How can a small protein hold on to a site that mixes an exposed strand edge, polar and charged side chains, and a few hydrophobic ones? This is the problem posed by a bacterial DUF5615 domain-containing protein, approached here with a 65-residue minibinder. All structures and binding outcomes below are computed, not measured.

Target sequence: MFLANKNFPRPSILLLRAAGMPVKSIQEEFQGIMDEQVIQIATAEKLTILTFDKDYGELVFRYGAANPPSVIYFREKGHDPLFAGRTLVSLLLENGARFENAFTVIEQNSIRQRLYKTGDR

Starting binder: QEEELELSDDNLTEEMVAQLRKKGYKVAIKNGMVWITDKDGTITMYRLTPEALKDLARKFKLKVQ

Here is the predicted structure of the unmutated complex.
């Protein structure tokens, strides 16, 4: 389940929802809250943050306590408000990408992912 | 000279994979993507398109023949 940060495009939110993916929107439900609060909500509800703000890579460890939330950071906003949504739908449904327990960077031609260390299994 | 060629699954050559592995990366091809894992466990995934494979070669400093 995803948590779209305030600058995440509404057309992409609607596209994700239409593809069957639950998305909560900060702009719809939690207007005006700070990044710390966004991260605390994502931690408590086990949500993956969708954002264009690279600072979330540090902020989730600062404010996420023992269980930092997963983040998908879209490096390029572009002119197409559907780009982020289409990319994510394709990664989930066609490429089998997993985003749990990770900081993921979406670039134009690549996806980079660093898994959080949660202990040896 | 020659035009740039489109890249596909068949264009991810054994040489590109060998070069990545020689540099110490783990390489897998699955679900329409190439998955490259470094020593720190960071995974980089590329779609098997011409543009993405050119970026892969450039970023990993592979020799393109």
């Amino acid at each position: 389940m995803f948590l779209a940060n305030k600058n995440f495009p509404r057309p992409s939110i609607l596209l994700l929802r239409a593809a069957g993916m639950p998305v909560k929107s900060i702009q719809e439900e939690f207007q005006g809250i700070m990044d710390e609060q966004v991260i605390q909500i994502a931690t408590a509800e086990k949500l993956t943050i969708l954002t264009f703000d690279k600072d979330y890579g540090e902020l989730v460890f600062r404010y996420g306590a023992a269980n930092p939330p997963s983040v998908i950071y879209f490096r390029e906003k572009g002119h197409d408000p559907l780009f982020a949504g289409r990319t994510l739908v394709s990664l989930l449904l066609e490429n089998g990408a997993r985003f749990e327990n990770a900081f993921t960077v979406i670039e134009q031609n690549s996806i980079r992912q660093r898994l959080y260390k949660t202990g040896d299994r | 000279q020659e035009e740039e060629l489109e890249l596909s699954d068949d264009n991810l050559t054994e040489e590109m994979v060998a070069q990545l592995r020689k540099k110490g990366y783990k390489v897998a091809i699955k679900n329409g993507m190439v998955w490259i894992t470094d020593k720190d466990g960071t995974i980089t995934m590329y779609r098997l398109t011409p543009e993405a494979l050119k970026d892969l070669a450039r970023k990993f400093k592979l020799k393109v023949q």

Residues numbered up to 65 are the binder's, and higher numbers are the target's. In the starting model, the binder's third strand pairs with the target's through backbone hydrogen bonds, I43 to Q113 and M45 to I111. N31, M33 and R47 meet a target helix, while the binder's second helix lies near E107 and N109. This design is the current lead until another is predicted to beat it.

Would dropping T42I+D55I from the panel mean missing a better binder?

Result: No, predicted binding declines. On the third strand, position 42 only grazes Q113 and R114 with either side chain. On the second helix, I55 rests against N109 as D55 does. The contacts do not explain the decline, though isoleucine may be a poor neighbour for that polar amide.

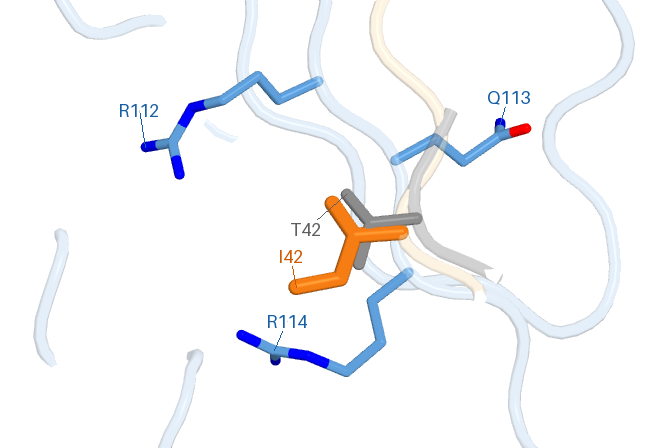
T42I near target R112, Q113 and R114, with the old side chain gray, the new one orange and target residues blue. These views use one predicted model apiece and draw its polar contacts as dashes; only those that persist from model to model count as bonds in the text.

Is G32S+E51W+K59I a better binder than the current lead?

Result: No, it is predicted to be poorer. Loop position 32 stays marginal to N95. On the second helix, W51 loosens the packing of E51 against N109, and uncharged I59 forfeits the salt bridge from K59 to E107. Either loss could contribute.

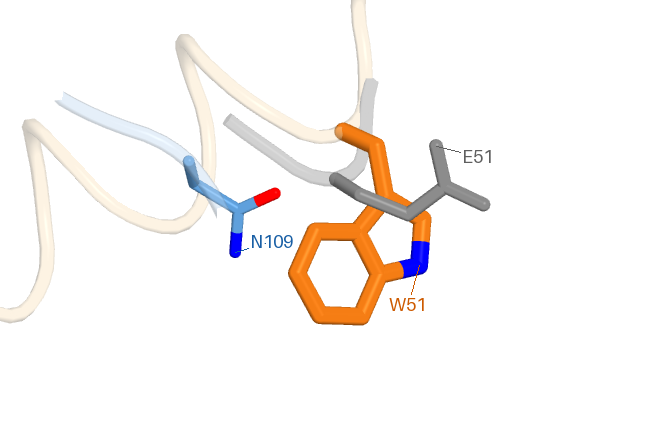
E51W beside target N109.

Does W35Y+T42I make the binder stick better?

Result: Yes, predicted binding improves, and this design becomes the current lead. Y35, on the second strand, skims A97 as well as N95. I42 now packs against R114, plausibly along the arginine's hydrocarbon stem. Nearby, I43 gains packing against L115 and T44 a hydrogen bond to R112, while R47 loses its bond to N95. Strand contacts look closer, but neither replacement can take sole credit.

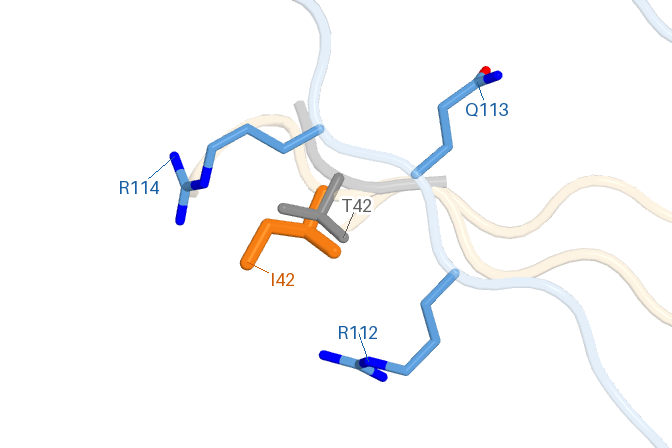
T42I alongside target R112, Q113 and R114.

How does R47F+E51H+K59Y bind compared with the current lead?

Result: More weakly, according to the prediction. F47 extends the arginine's packing on L91 to N95 and I111, and Y59, unlike the loosely engaged lysine, packs against and hydrogen-bonds to R112. D55 gains a bond to N109, but H51 and Y46 lose their contacts there. Added contacts need not pay off, and removing two positive charges may matter.

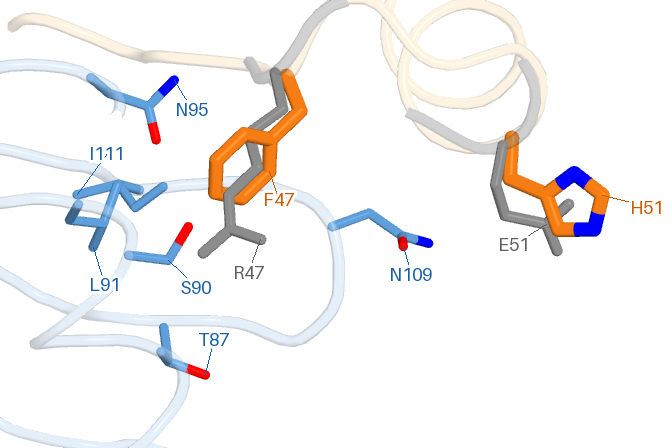
R47F and E51H with target S90, L91, N95, N109 and I111.

Would I42S+I43D tighten or loosen the grip?

Result: Loosen it greatly, in the model. S42 gives up the packing against R114. D43 keeps the backbone bond to Q113 but loses L115, probably because a short, charged side chain is a poor partner for leucine. Backbone pairing alone seems insufficient.

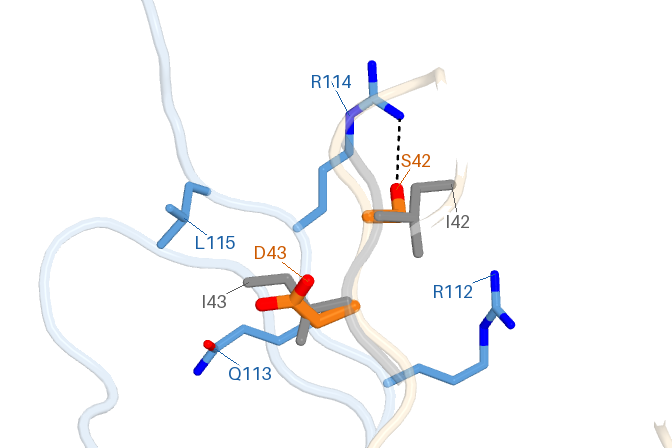
I43D and I42S facing target Q113, R114 and L115.

What is the expected outcome of I43L+T44S+A52S?

Result: Binding is likely to be much impaired. L43 keeps its backbone bond but packs against Q113 instead of L115, and its strand neighbour S44 loses the hydrogen bond to R112. Helix residues S52 and D55 gain bonds to N109, while Y46 loses its packing there. Leucine and serine both lack the beta-branching that suits strands, so shape may count even in conservative replacements.

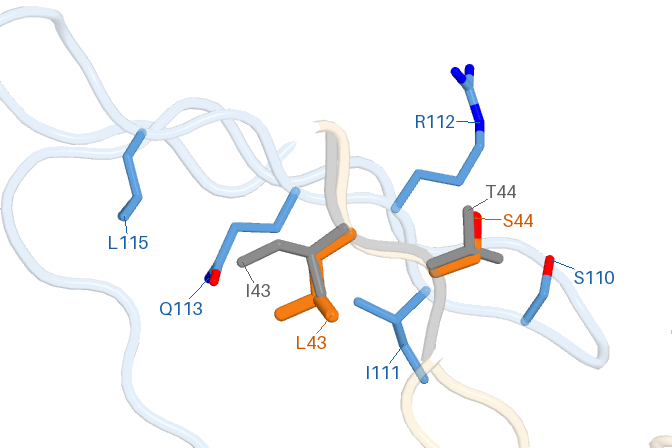
I43L and T44S opposite target R112, Q113 and L115.

Would setting aside I42N+E51N cost a better binder?

Result: No, it is predicted to bind about the same. N51 remains peripheral to N109. N42 loses the packing against R114, and T44 its bond to R112. Neither contact appears essential, which shifts suspicion for the two preceding declines toward position 43.

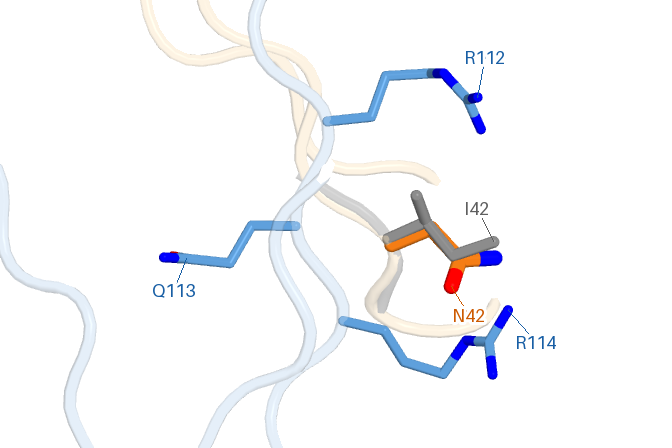
I42N near target R112, Q113 and R114.

Is I42P+Y46W a better binder than the current lead?

Result: No, it is predicted to be far poorer. P42 loses the R114 packing, and W46, on the same strand, keeps S110 but loses N109. T44 trades its R112 bond for packing, and N31 gains a bond to the backbone of N95. Proline, with its constrained backbone and no amide hydrogen, may distort the strand, though the bulkier tryptophan could share the blame.

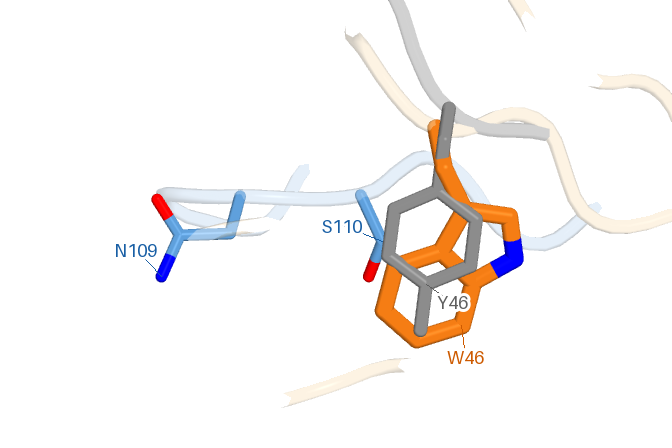
Y46W beside target N109 and S110.

Does D10E+T13I+A52P help the binder stick?

Result: Yes, predicted binding improves, and all three replacements join the current lead. Positions 10 and 13, in the first helix, make no lasting target contact before or after, and P52 only brushes N109, as alanine does. The contacts leave the gain unexplained. Proline near the start of the second helix might steady the fold, but no design tests it alone.

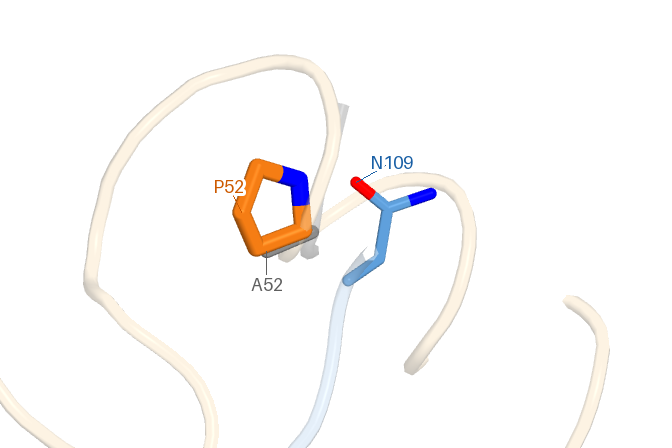
A52P near target N109.

How does N31T+I43N+R47I compare with the current lead?

Result: It is modelled as binding more weakly. Loop residue T31 preserves the packing and backbone bond with N95. However, polar N43 loses L115, I42 loses R114, and I47 cannot make the hydrogen bond that R47 offers S90. Losses at both ends of the strand plausibly add up.

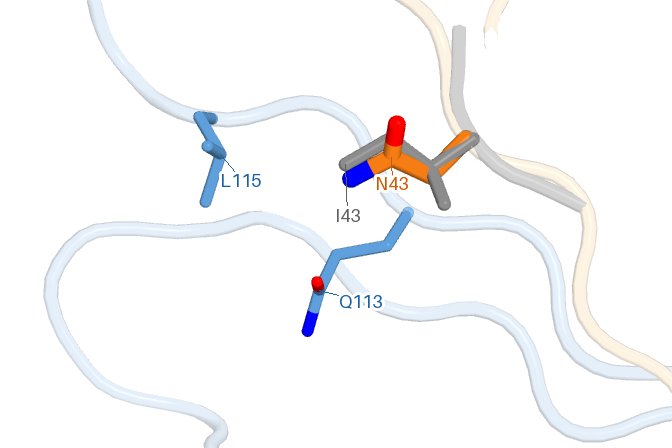
I43N opposite target Q113 and L115.

Would L12S+R47K+P50Y tighten or loosen the hold?

Result: Probably neither, by the prediction. Helix positions 12 and 50 stay clear of the target, and T44 adds packing against R112. K47 keeps the bond to S90, suggesting that another long, positively charged donor can stand in for arginine.

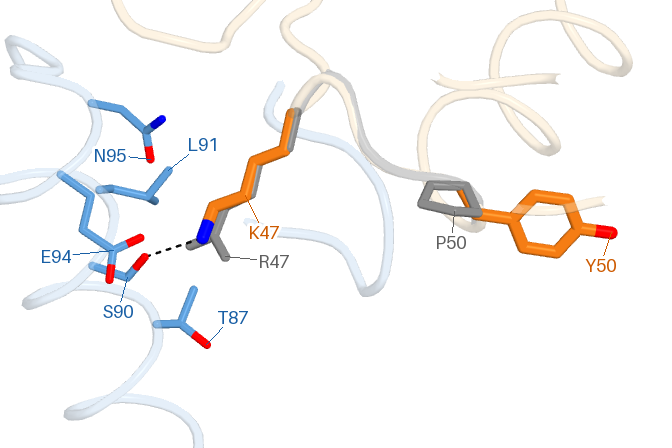
R47K and P50Y with target T87, S90, L91, E94 and N95.

What binding outcome is expected for Y35E+I43R+D55E?

Result: Likely impaired. E35 loses the light touch on N95 and A97. R43 retains L115 and adds packing and a hydrogen bond with Q113. E55 bonds to N109 but comes close to the like charge of E107. P52 gains packing on N109, while I42 and Y46 lose theirs on R114 and N109. Repulsion may contribute, and touching L115 evidently does not guarantee a good outcome.

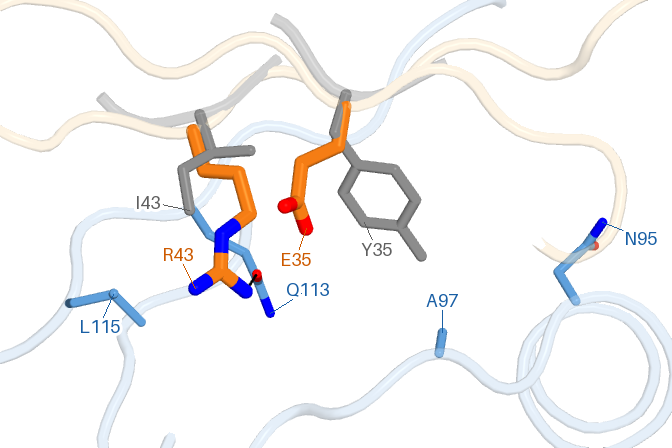
I43R and Y35E with target N95, A97, Q113 and L115.

Would leaving out M33S+R47K+P52Q mean overlooking a better binder?

Result: No, predicted binding falls sharply. The model cannot place this design reliably, so its contacts are unknown. In the current lead, M33 reaches from the second strand to L91 and N95, which little serine is unlikely to manage. With K47 tolerated earlier, M33S and P52Q are the likelier causes.

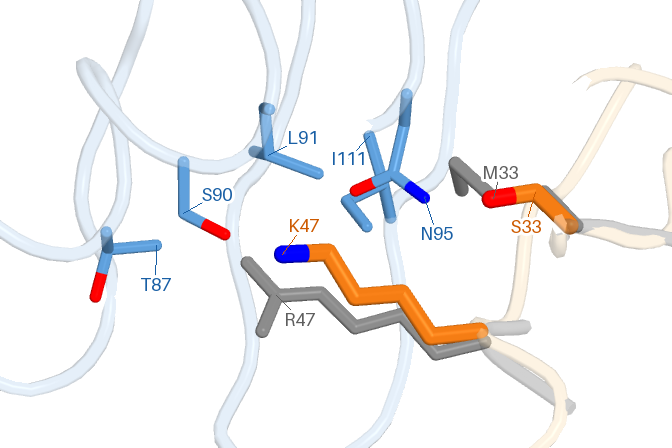
R47K and M33S laid onto the current lead's pose, near target S90, L91 and N95.

Is R47K+F60Y a better binder than the current lead?

Result: No, they are predicted to be on par. K47 again bonds to S90, and position 60, in the second helix, stays off the target. N109 gains packing from P52 and a bond from D55 while losing Y46, apparently an even exchange.

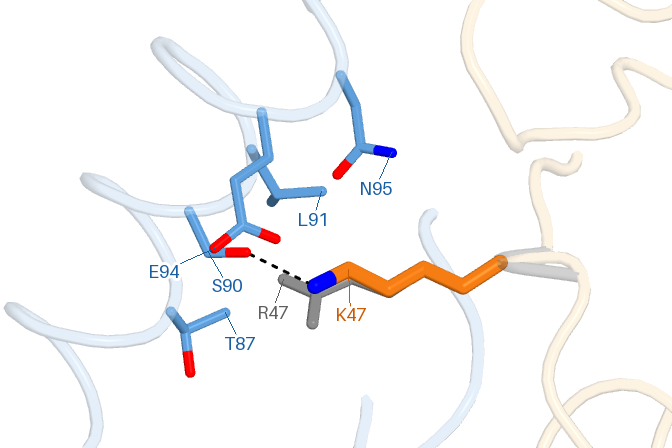
R47K facing target S90, L91 and E94.

Does M33S+E51K make the binder stick better?

Result: No, predicted binding is much worse. K51 packs more closely on N109 than glutamate does, but S33 loses both L91 and N95. N31 also lets go of N95, and I42 of R114. Both designs containing M33S fare very poorly, suggesting that methionine's long, nonpolar side chain anchors this side of the interface.

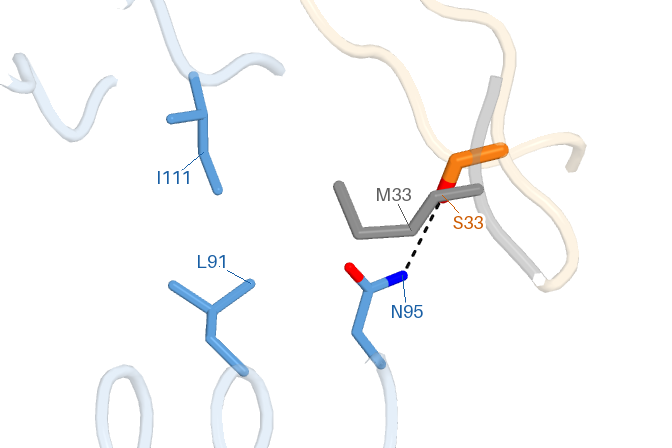
M33S near target L91, N95 and I111.

How does D9P+M45L+R47F bind relative to the current lead?

Result: More weakly, in the prediction. Position 9 stays away from the target, though proline could disturb the first helix. L45 keeps the backbone bond and packing with I111 but loses the methionine's reach to Q113. F47 trades the S90 bond for packing against L91 and N95. Any of these could contribute.

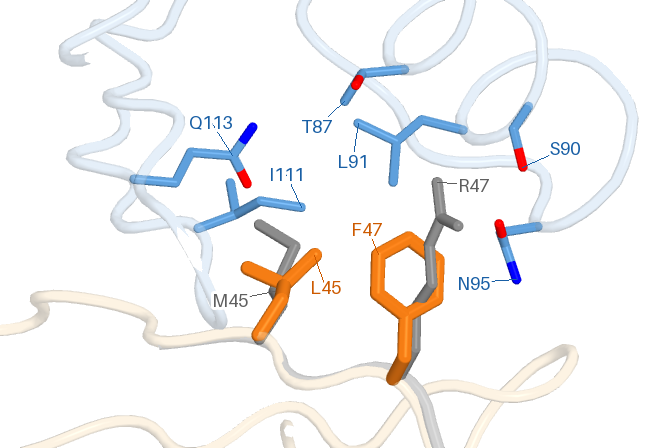
M45L and R47F with target S90, L91, N95, I111 and Q113.

Would R47K+K61G tighten or loosen the grip?

Result: Neither, most likely, as predicted binding is comparable. K47 maintains the S90 bond, and loop position 61 has no lasting target contact as lysine or glycine.

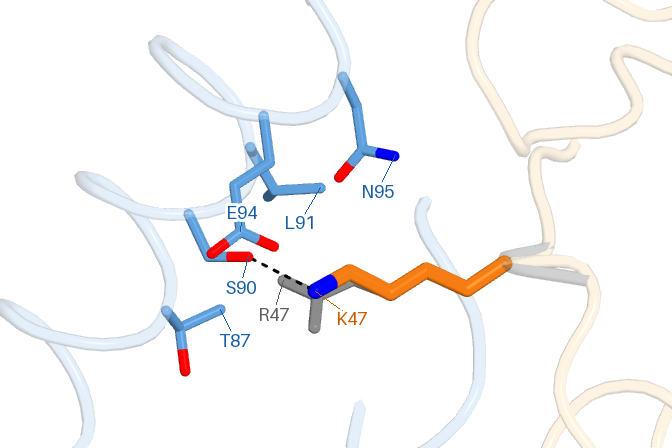
R47K beside target T87, S90 and E94.

The best design overall carries D10E+T13I+W35Y+T42I+A52P. It is predicted to bind better than the start, with a confidently modelled interface.

Final binder: QEEELELSDENLIEEMVAQLRKKGYKVAIKNGMVYITDKDGIITMYRLTPEPLKDLARKFKLKVQ

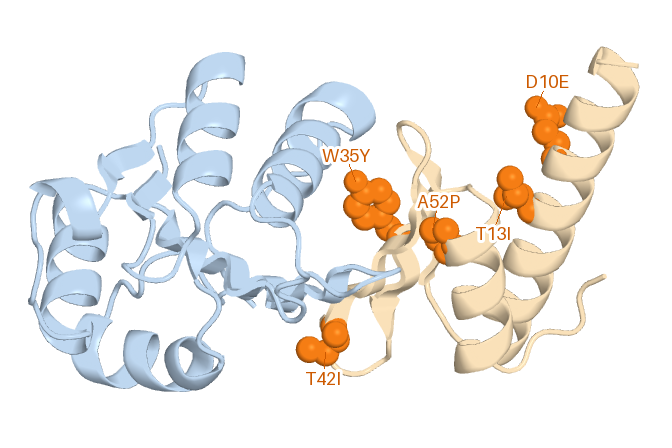
The final complex, with the target pale blue, the binder pale orange and side chains that differ from the start as orange spheres.

The predictions favor an intact strand that pairs with target I111 and Q113. Along it, they prefer isoleucine at binder position 43 against L115, methionine at 45 across I111 and Q113, and arginine or lysine at 47 to bond with S90. Position 42 accepts isoleucine or asparagine. Binder M33 supplies a long nonpolar side chain against L91 and N95, supported by the backbone bond from 31, while Y46 and D55 sit against N109.

Because the replacements come in groups, individual blame remains an inference. Even so, the predictions argue against shrinking 33, replacing I43, putting proline in the pairing strand, making 47 hydrophobic, or bringing negative charge close to target E107.